User: Which surface of the target does this minibinder cover? The target is a tetracyclin repressor-like C-terminal domain-containing protein from Paenibacillus soyae.

Target: MPQIESSMPRFHQPLQLARNTAVEADDGYLALREDAVAAHGRFAALIQSILDKGVDNGELQPDMGTEAVASFIVSSIEGGVMSSRLTQDNKHVEFVIQHIGLVLSAYKIRD

Starting binder: MSKKLFEALEKSNSNNLGASMVAFEDYAADEILEELENEDGGYSLEEILEEFKAFLRAFLAFLEALEEEEKKKKEAA

Here is the predicted structure of the unmutated complex.
């Protein structure tokens, strides 16, 4: 446990928490995964807050399921970035940008 | 491009797409949440969407800069 904290750029204080959560076994959990989970959660929360504001303002359907739509948008951005880097062609992120607009239009409140 | 985003990307290993993605998502959450909490903004859904598109395009510029840096490293070696 202490060696994980001393060998990583950010260490020490999470060691006690990781020990509590890894009661059953060892701590084979990767530090990059923890960072990725936290960043994903913050990004998803951001997008959901934007959608919730649209609902509160009467712009978006109140029953659209903002958590599910936010999850879809985050997943699409992540996939678009990965595809763009893999193929060295940014068109995949541009496709995602275009379709985020279409998804939001599908949930706009109509006159 | 914000100084915070640039610093986060420098701290990530430039050969590690996963770490670069983590830094980008943290930056997006930090900067855009601050704008949404600014009551002077009075943002409509269309304004928020345009900000979001602009942010994604900044990320595209970041991807292109990484590609250019990789090319320069190969030519210098």
């Amino acid at each position: 446990m202490p060696q994980i904290e001393s060998s990583m750029p950010r260490f020490h204080q999470p060691l006690q928490l990781a020990r509590n959560t890894a009661v059953e076994a060892d701590d084979g959990y990767l530090a990059l995964r923890e960072d990725a989970v936290a960043a994903h959660g913050r990004f998803a929360a951001l997008i959901q807050s934007i959608l919730d504001k649209g609902v509160d303002n009467g712009e978006l359907q109140p029953d659209m399921g903002t958590e599910a739509v936010a999850s879809f948008i985050v997943s699409s951005i992540e996939g678009g970035v990965m595809s763009s880097r893999l193929t060295q062609d940014n068109k995949h992120v541009e496709f995602v940008i275009q379709h985020i607009g279409l998804v939001l239009s599908a949930y706009k409140i109509r006159d | 491009m914000s100084k915070k985003l640039f610093e986060a990307l420098e701290k990530s290993n430039s050969n590690n797409l996963g770490a670069s993605m983590v830094a980008f998502e943290d930056y997006a959450a930090d900067e855009i949440l601050e704008e949404l909490e600014n009551e002077d903004g009075g943002y409509s859904l269309e304004e928020i969407l345009e900000e979001f598109k602009a942010f994604l395009r900044a990320f595209l510029a970041f991807l292109e800069a990484l590609e250019e840096e990789e090319k320069k490293k190969k030519e210098a070696a």

Model: Its second and third helices cover a largely helical surface, where target F43, L46, I50, I77, V81 and I97 form a hydrophobic patch alongside charged R42, E78, R85 and E94. All structures and outcomes here come from computation, and none from measurement. Each candidate is compared with the parent sequence, meaning the best design so far.

User: Is M21->K with L56->W expected to enhance or reduce affinity?

Model: It is expected to reduce it. In the parent sequence, binder M21 lies against target E78 and V81, and binder L56 against target I77 and I97. The candidate has no reliable placement, so a partly buried lysine charge and a crowded tryptophan are only possible explanations.

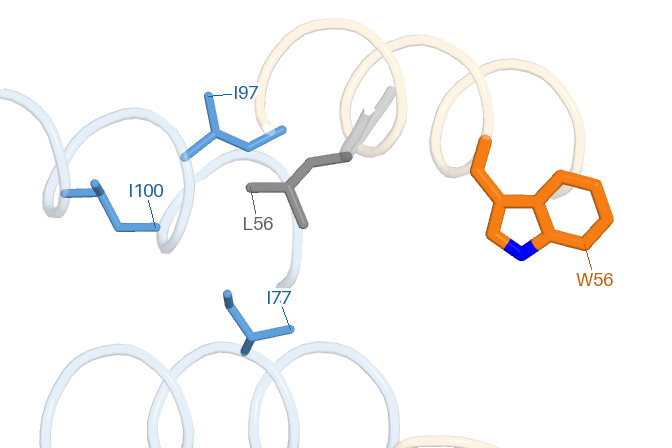
L56->W is laid onto the parent's pose near target I77, I97 and I100, with the old side chain gray, the new one orange and target residues blue. Each close-up shows one of several predicted models, with close polar atoms joined by dashes; the description keeps to bonds found in a majority of the models.

User: Can I order L45->N with L56->V without worrying about losing binding?

Model: No, binding is predicted to drop. Binder L45 touches target L60 and makes a backbone hydrogen bond to target E59. Asparagine is more polar, and valine may fall short of target I77 and I97, but the new complex is too uncertain to test either idea.

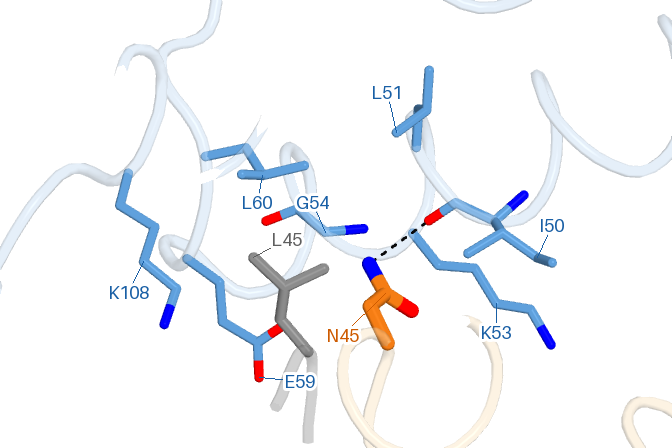
L45->N is shown near target I50, G54, E59 and L60.

User: Is the M21->I, L49->P variant a weaker or stronger partner for the target?

Model: Weaker, the prediction suggests, and its pose is unresolved. Binder L49 only grazes target I100, G101 and L104, but proline there could disrupt the third helix. Branched isoleucine might also fit target E78 and V81 less well than flexible methionine.

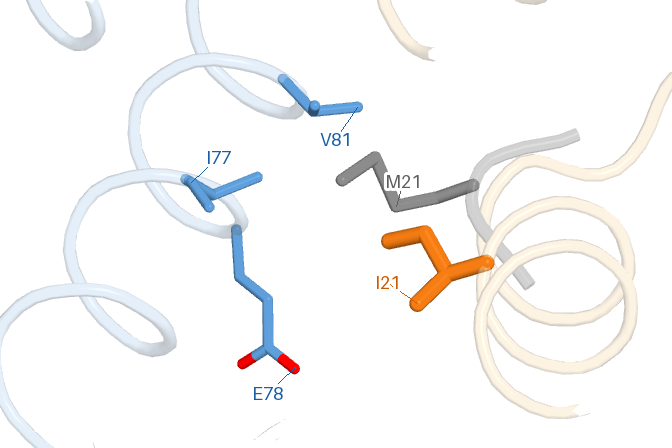
M21->I is shown beside target I77, E78 and V81.

User: Is E25->Q with I32->M expected to be affinity-enhancing or affinity-reducing?

Model: Expected to be strongly enhancing, so this becomes the parent sequence. Binder E25 puts a negative charge near target E78, whereas neutral Q25 hydrogen-bonds to it and still touches target A39 and F43. Binder M32 meets target L46, as isoleucine does. The pose shifts, adding a salt bridge from binder D30 to target R42 and contact between binder F52 and target L46. Relief of repulsion is a plausible cause, though neither substitution is tested alone.

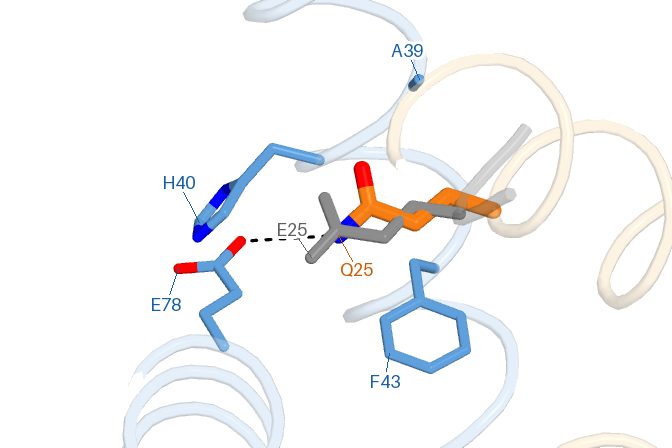
E25->Q is shown near target A39, H40, F43 and E78, with the old binder laid onto the new pose.

User: Can I order E35->N with F52->V and expect to keep binding?

Model: No, predicted binding drops sharply. Binder F52 sits among target F43, L46, I47 and I77, while V52 holds no lasting contact. Binder position 35 stays off the target either way. Lost hydrophobic packing probably outweighs the gains of the shifted pose, including a salt bridge from binder E46 to target K108.

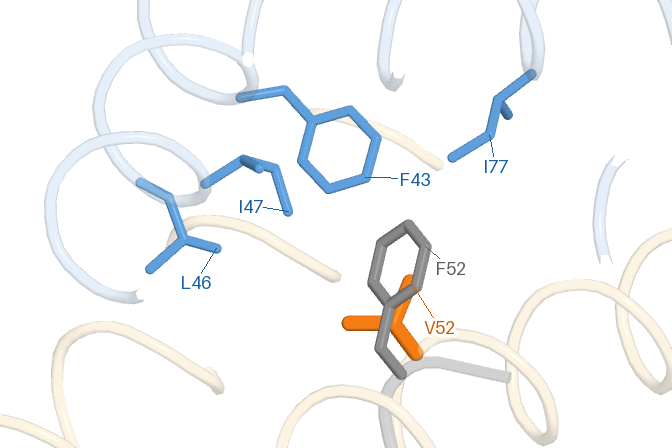
F52->V is shown among target F43, L46, I47 and I77.

User: Does L45->F with F55->V make a weaker or stronger partner?

Model: Weaker, as modelled. Binder F45 keeps the backbone bond to target E59 and spreads across target I50, L51, L60 and L104. Neither residue at binder position 55 engages the target steadily. The binder shifts and its L60 leaves target N90, but the contacts do not clearly explain the decline.

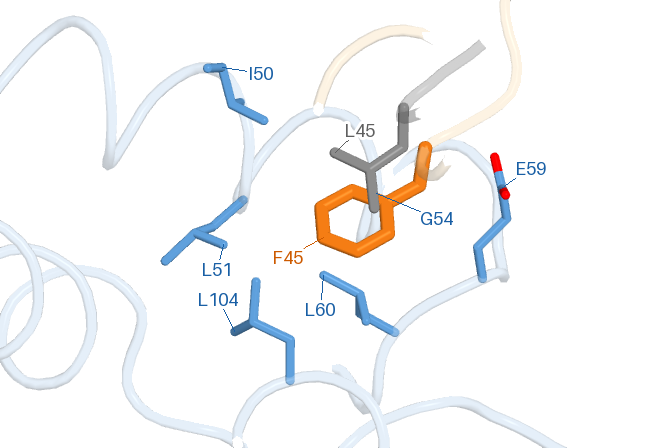
L45->F is shown with target I50, L51, E59, L60 and L104.

User: Are S44->T, L56->F and E67->D together expected to enhance or reduce affinity?

Model: They are expected to reduce it. Binder E67 forms a salt bridge with target R85, which the shorter D67 hardly reaches. Binder F56 adds target V81 to leucine's contacts, and binder loop position 44 remains marginal. In the shifted pose, binder L60 loses target N90. The missing bridge or the bulkier ring could be responsible.

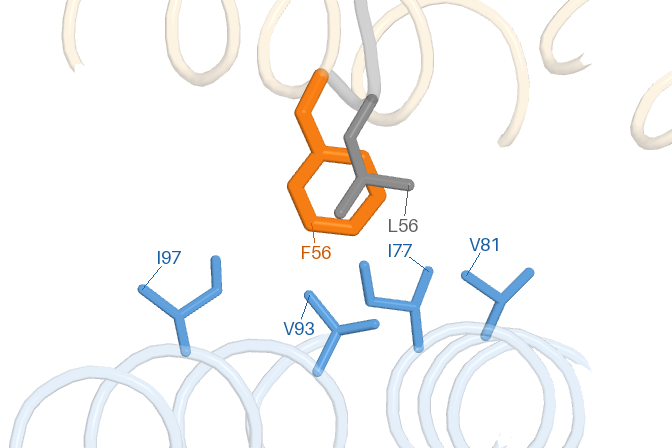
L56->F is shown against target I77, V81, V93 and I97.

User: Can I order E35->A with F55->Q without sacrificing binding?

Model: Yes, predicted binding holds about steady, and the parent sequence stays. Neither position has a persistent target contact before or after, which may explain the tolerance. Binder L66 comes against target L15 with no evident benefit.

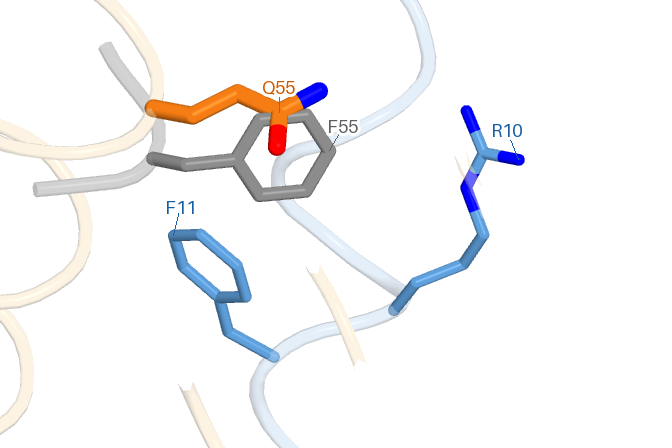
F55->Q is shown near target R10 and F11.

User: Is the E35->Y, E64->M variant a weaker or stronger partner?

Model: Much weaker, by prediction. Binder E64 hydrogen-bonds to target N90, a role methionine is poorly suited to, while binder E35 has no regular partner. Losing that bond may matter, but without a trustworthy pose an effect of the tyrosine cannot be excluded.

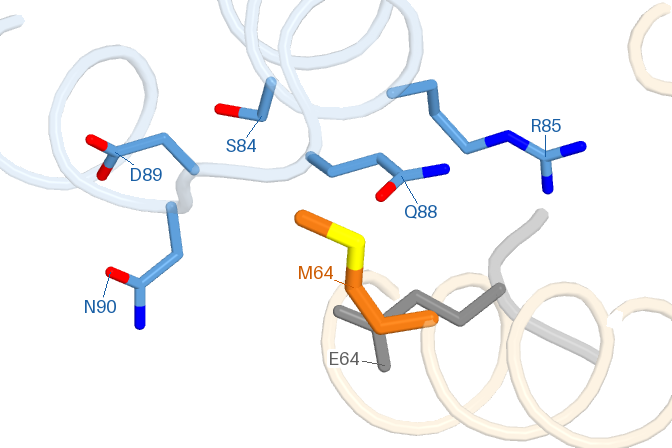
E64->M is shown near target R85, Q88 and N90.

User: Is the combination of G18->E, S44->T and L60->A expected to raise or lower affinity?

Model: It is expected to raise it, and all three substitutions enter the parent sequence. Binder L60 rests against target N90 and V93; A60 keeps the V93 contact and makes a backbone hydrogen bond to N90. Binder positions 18 and 44 have no firm contact before or after. The smaller alanine may let the helix settle closer, though its contribution is not isolated. The shift costs binder L45 its bond to target E59, and binder L56 its contact with target V93.

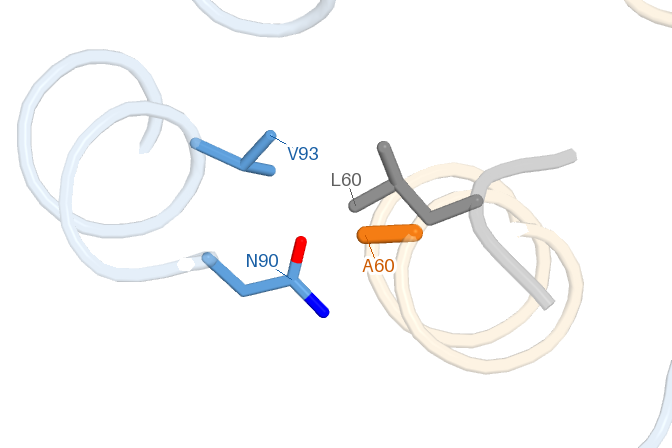
L60->A is shown beside target N90 and V93.

User: Can I order A8->F with F24->S without worrying about binding?

Model: No, binding is predicted to fall steeply, with no dependable pose. Binder F24 leans on target F43, an aromatic contact that serine cannot reproduce. Binder A8, in the first helix, has no stable target contact, so a large ring there might instead disturb the binder's own fold.

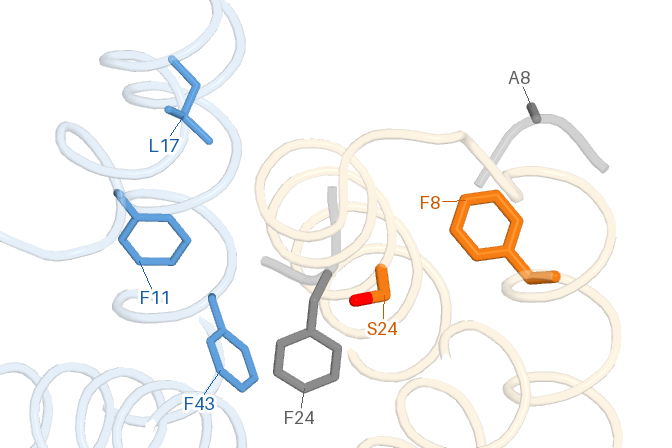
F24->S and A8->F are shown with target F11, L17 and F43.

User: Do D30->Y, L33->E and E34->R give a weaker or stronger partner?

Model: A far weaker one, as computed. Tyrosine removes the charge that pairs binder D30 with target R42, and glutamate puts a charge where binder L33 meets hydrophobic target L46. Binder E34 has no consistent contact. Either of the first two could hurt, but the candidate cannot be placed with confidence.

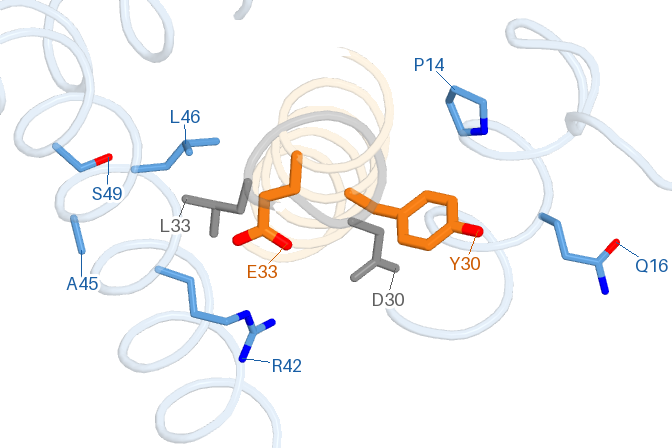
L33->E and D30->Y are shown near target R42, A45, L46 and S49.

User: Is E18->V with A23->Y expected to be enhancing or reducing?

Model: Expected to be strongly reducing. Both positions go from no steady contact to touching the target, binder V18 at target L32 and binder Y23 at target A18. Meanwhile the pose moves and binder D26 loses target A39. The added bulk may displace the second helix, though the contacts hardly explain so large a loss.

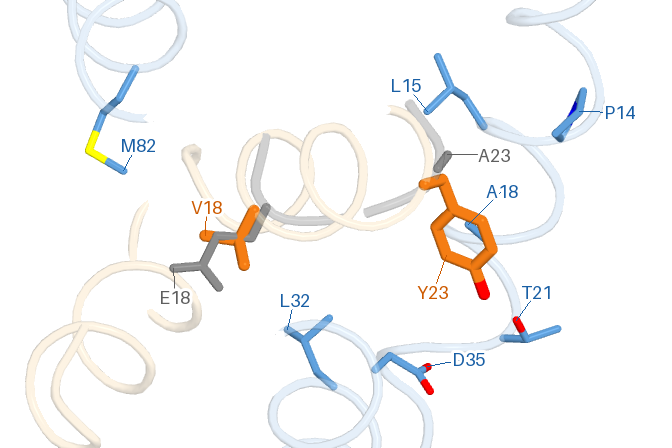
A23->Y and E18->V are shown near target A18, T21, L32 and D35.

User: Can I order K53->A with K71->R and keep binding?

Model: No, modelled binding declines. Binder A53 still touches target I97, and binder R71 just brushes target Q88, where lysine has no lasting contact. As the pose shifts, binder L56 regains target V93, but binder L45 loses target G54 and E59, and binder F52 loses target L46. Those indirect losses may account for it.

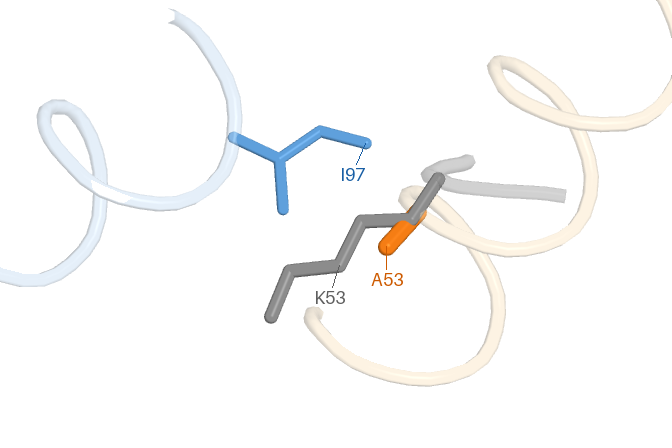
K53->A is shown beside target I97.

User: Is the D26->N, L45->A variant a weaker or stronger partner?

Model: Stronger, the prediction indicates, and it becomes the parent sequence. Binder N26 trades a salt bridge with target R42 for a hydrogen bond. Binder A45 gives up leucine's packing around target I50 and L60 but restores the backbone bond to target E59. Binder T44 now meets target E59, binder E46 pairs with target K108, and binder L49 reaches target I100, although binder E64 loses its bond to target N90. Alanine may let the start of the third helix seat better, but the two substitutions cannot be separated.

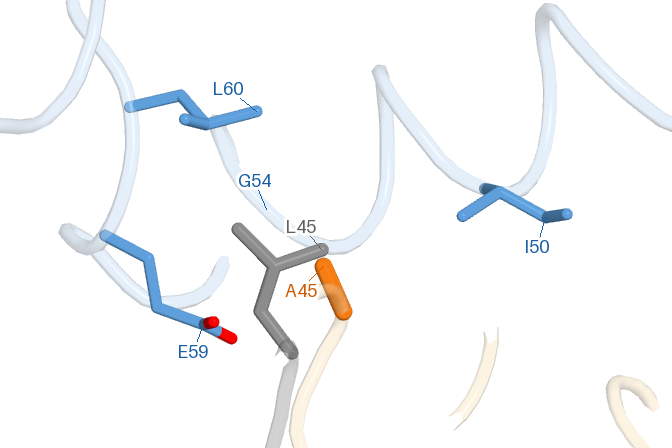
L45->A is shown with target I50, G54, E59 and L60.

User: Is A29->L with L49->M expected to enhance or reduce affinity?

Model: It is expected to reduce it greatly. Binder M49 keeps leucine's contacts with target I50, I100 and L104, while binder L29 touches target L46 as well as R42. However, binder Q25 loses its bond to the backbone of target H40, binder N26 leaves target A39, and binder D30 loses its bridge to target R42. The larger residue at 29 may lever the second helix away.

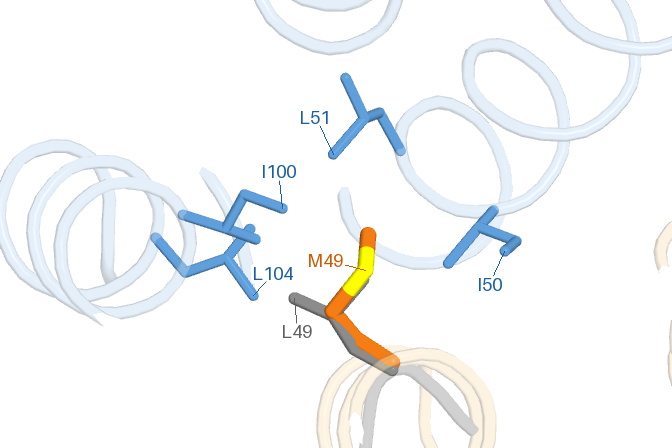
L49->M is shown among target I50, L51, I100 and L104.

User: Which design comes out best, and what does this target want from a binder?

Model: The best carries G18->E, E25->Q, D26->N, I32->M, S44->T, L45->A and L60->A. It is predicted to bind far better than the start, with a confidently modelled interface.

Final binder: MSKKLFEALEKSNSNNLEASMVAFQNYAADEMLEELENEDGGYTAEEILEEFKAFLRAFAAFLEALEEEEKKKKEAA

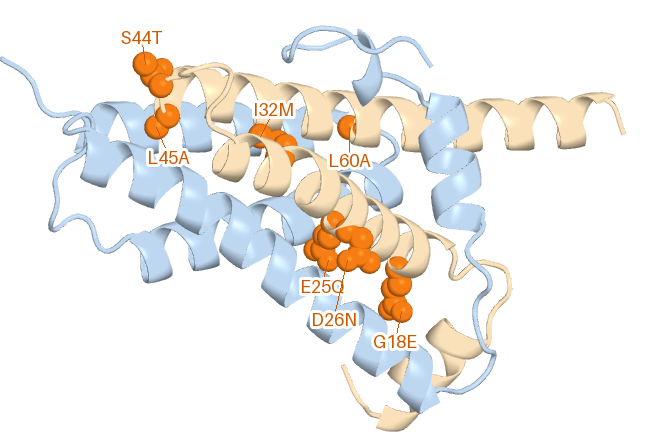
The whole final complex shows the target in pale blue and the binder in pale orange, with side chains that differ from the start as orange spheres.

The predictions favor a hydrophobic center: aromatic binder F24 and F52 against target F43, binder M32 and L33 against target L46, binder M21 against target V81, and leucine at binder 56 against target I77 and I97. Around it, they favor neutral glutamine at binder 25 beside target E78, and acidic binder D30, E46 and E67 facing target R42, K108 and R85, respectively. Small side chains are preferred at binder 29, 45 and 60, the last two forming backbone hydrogen bonds to the target.

They disfavor shrinking the central aromatics, putting charge on the hydrophobic patch, placing proline in the third helix and adding bulk at the edges, where extra contacts often accompany weaker predicted binding. Because every candidate combines substitutions, each preference at a single position remains an inference.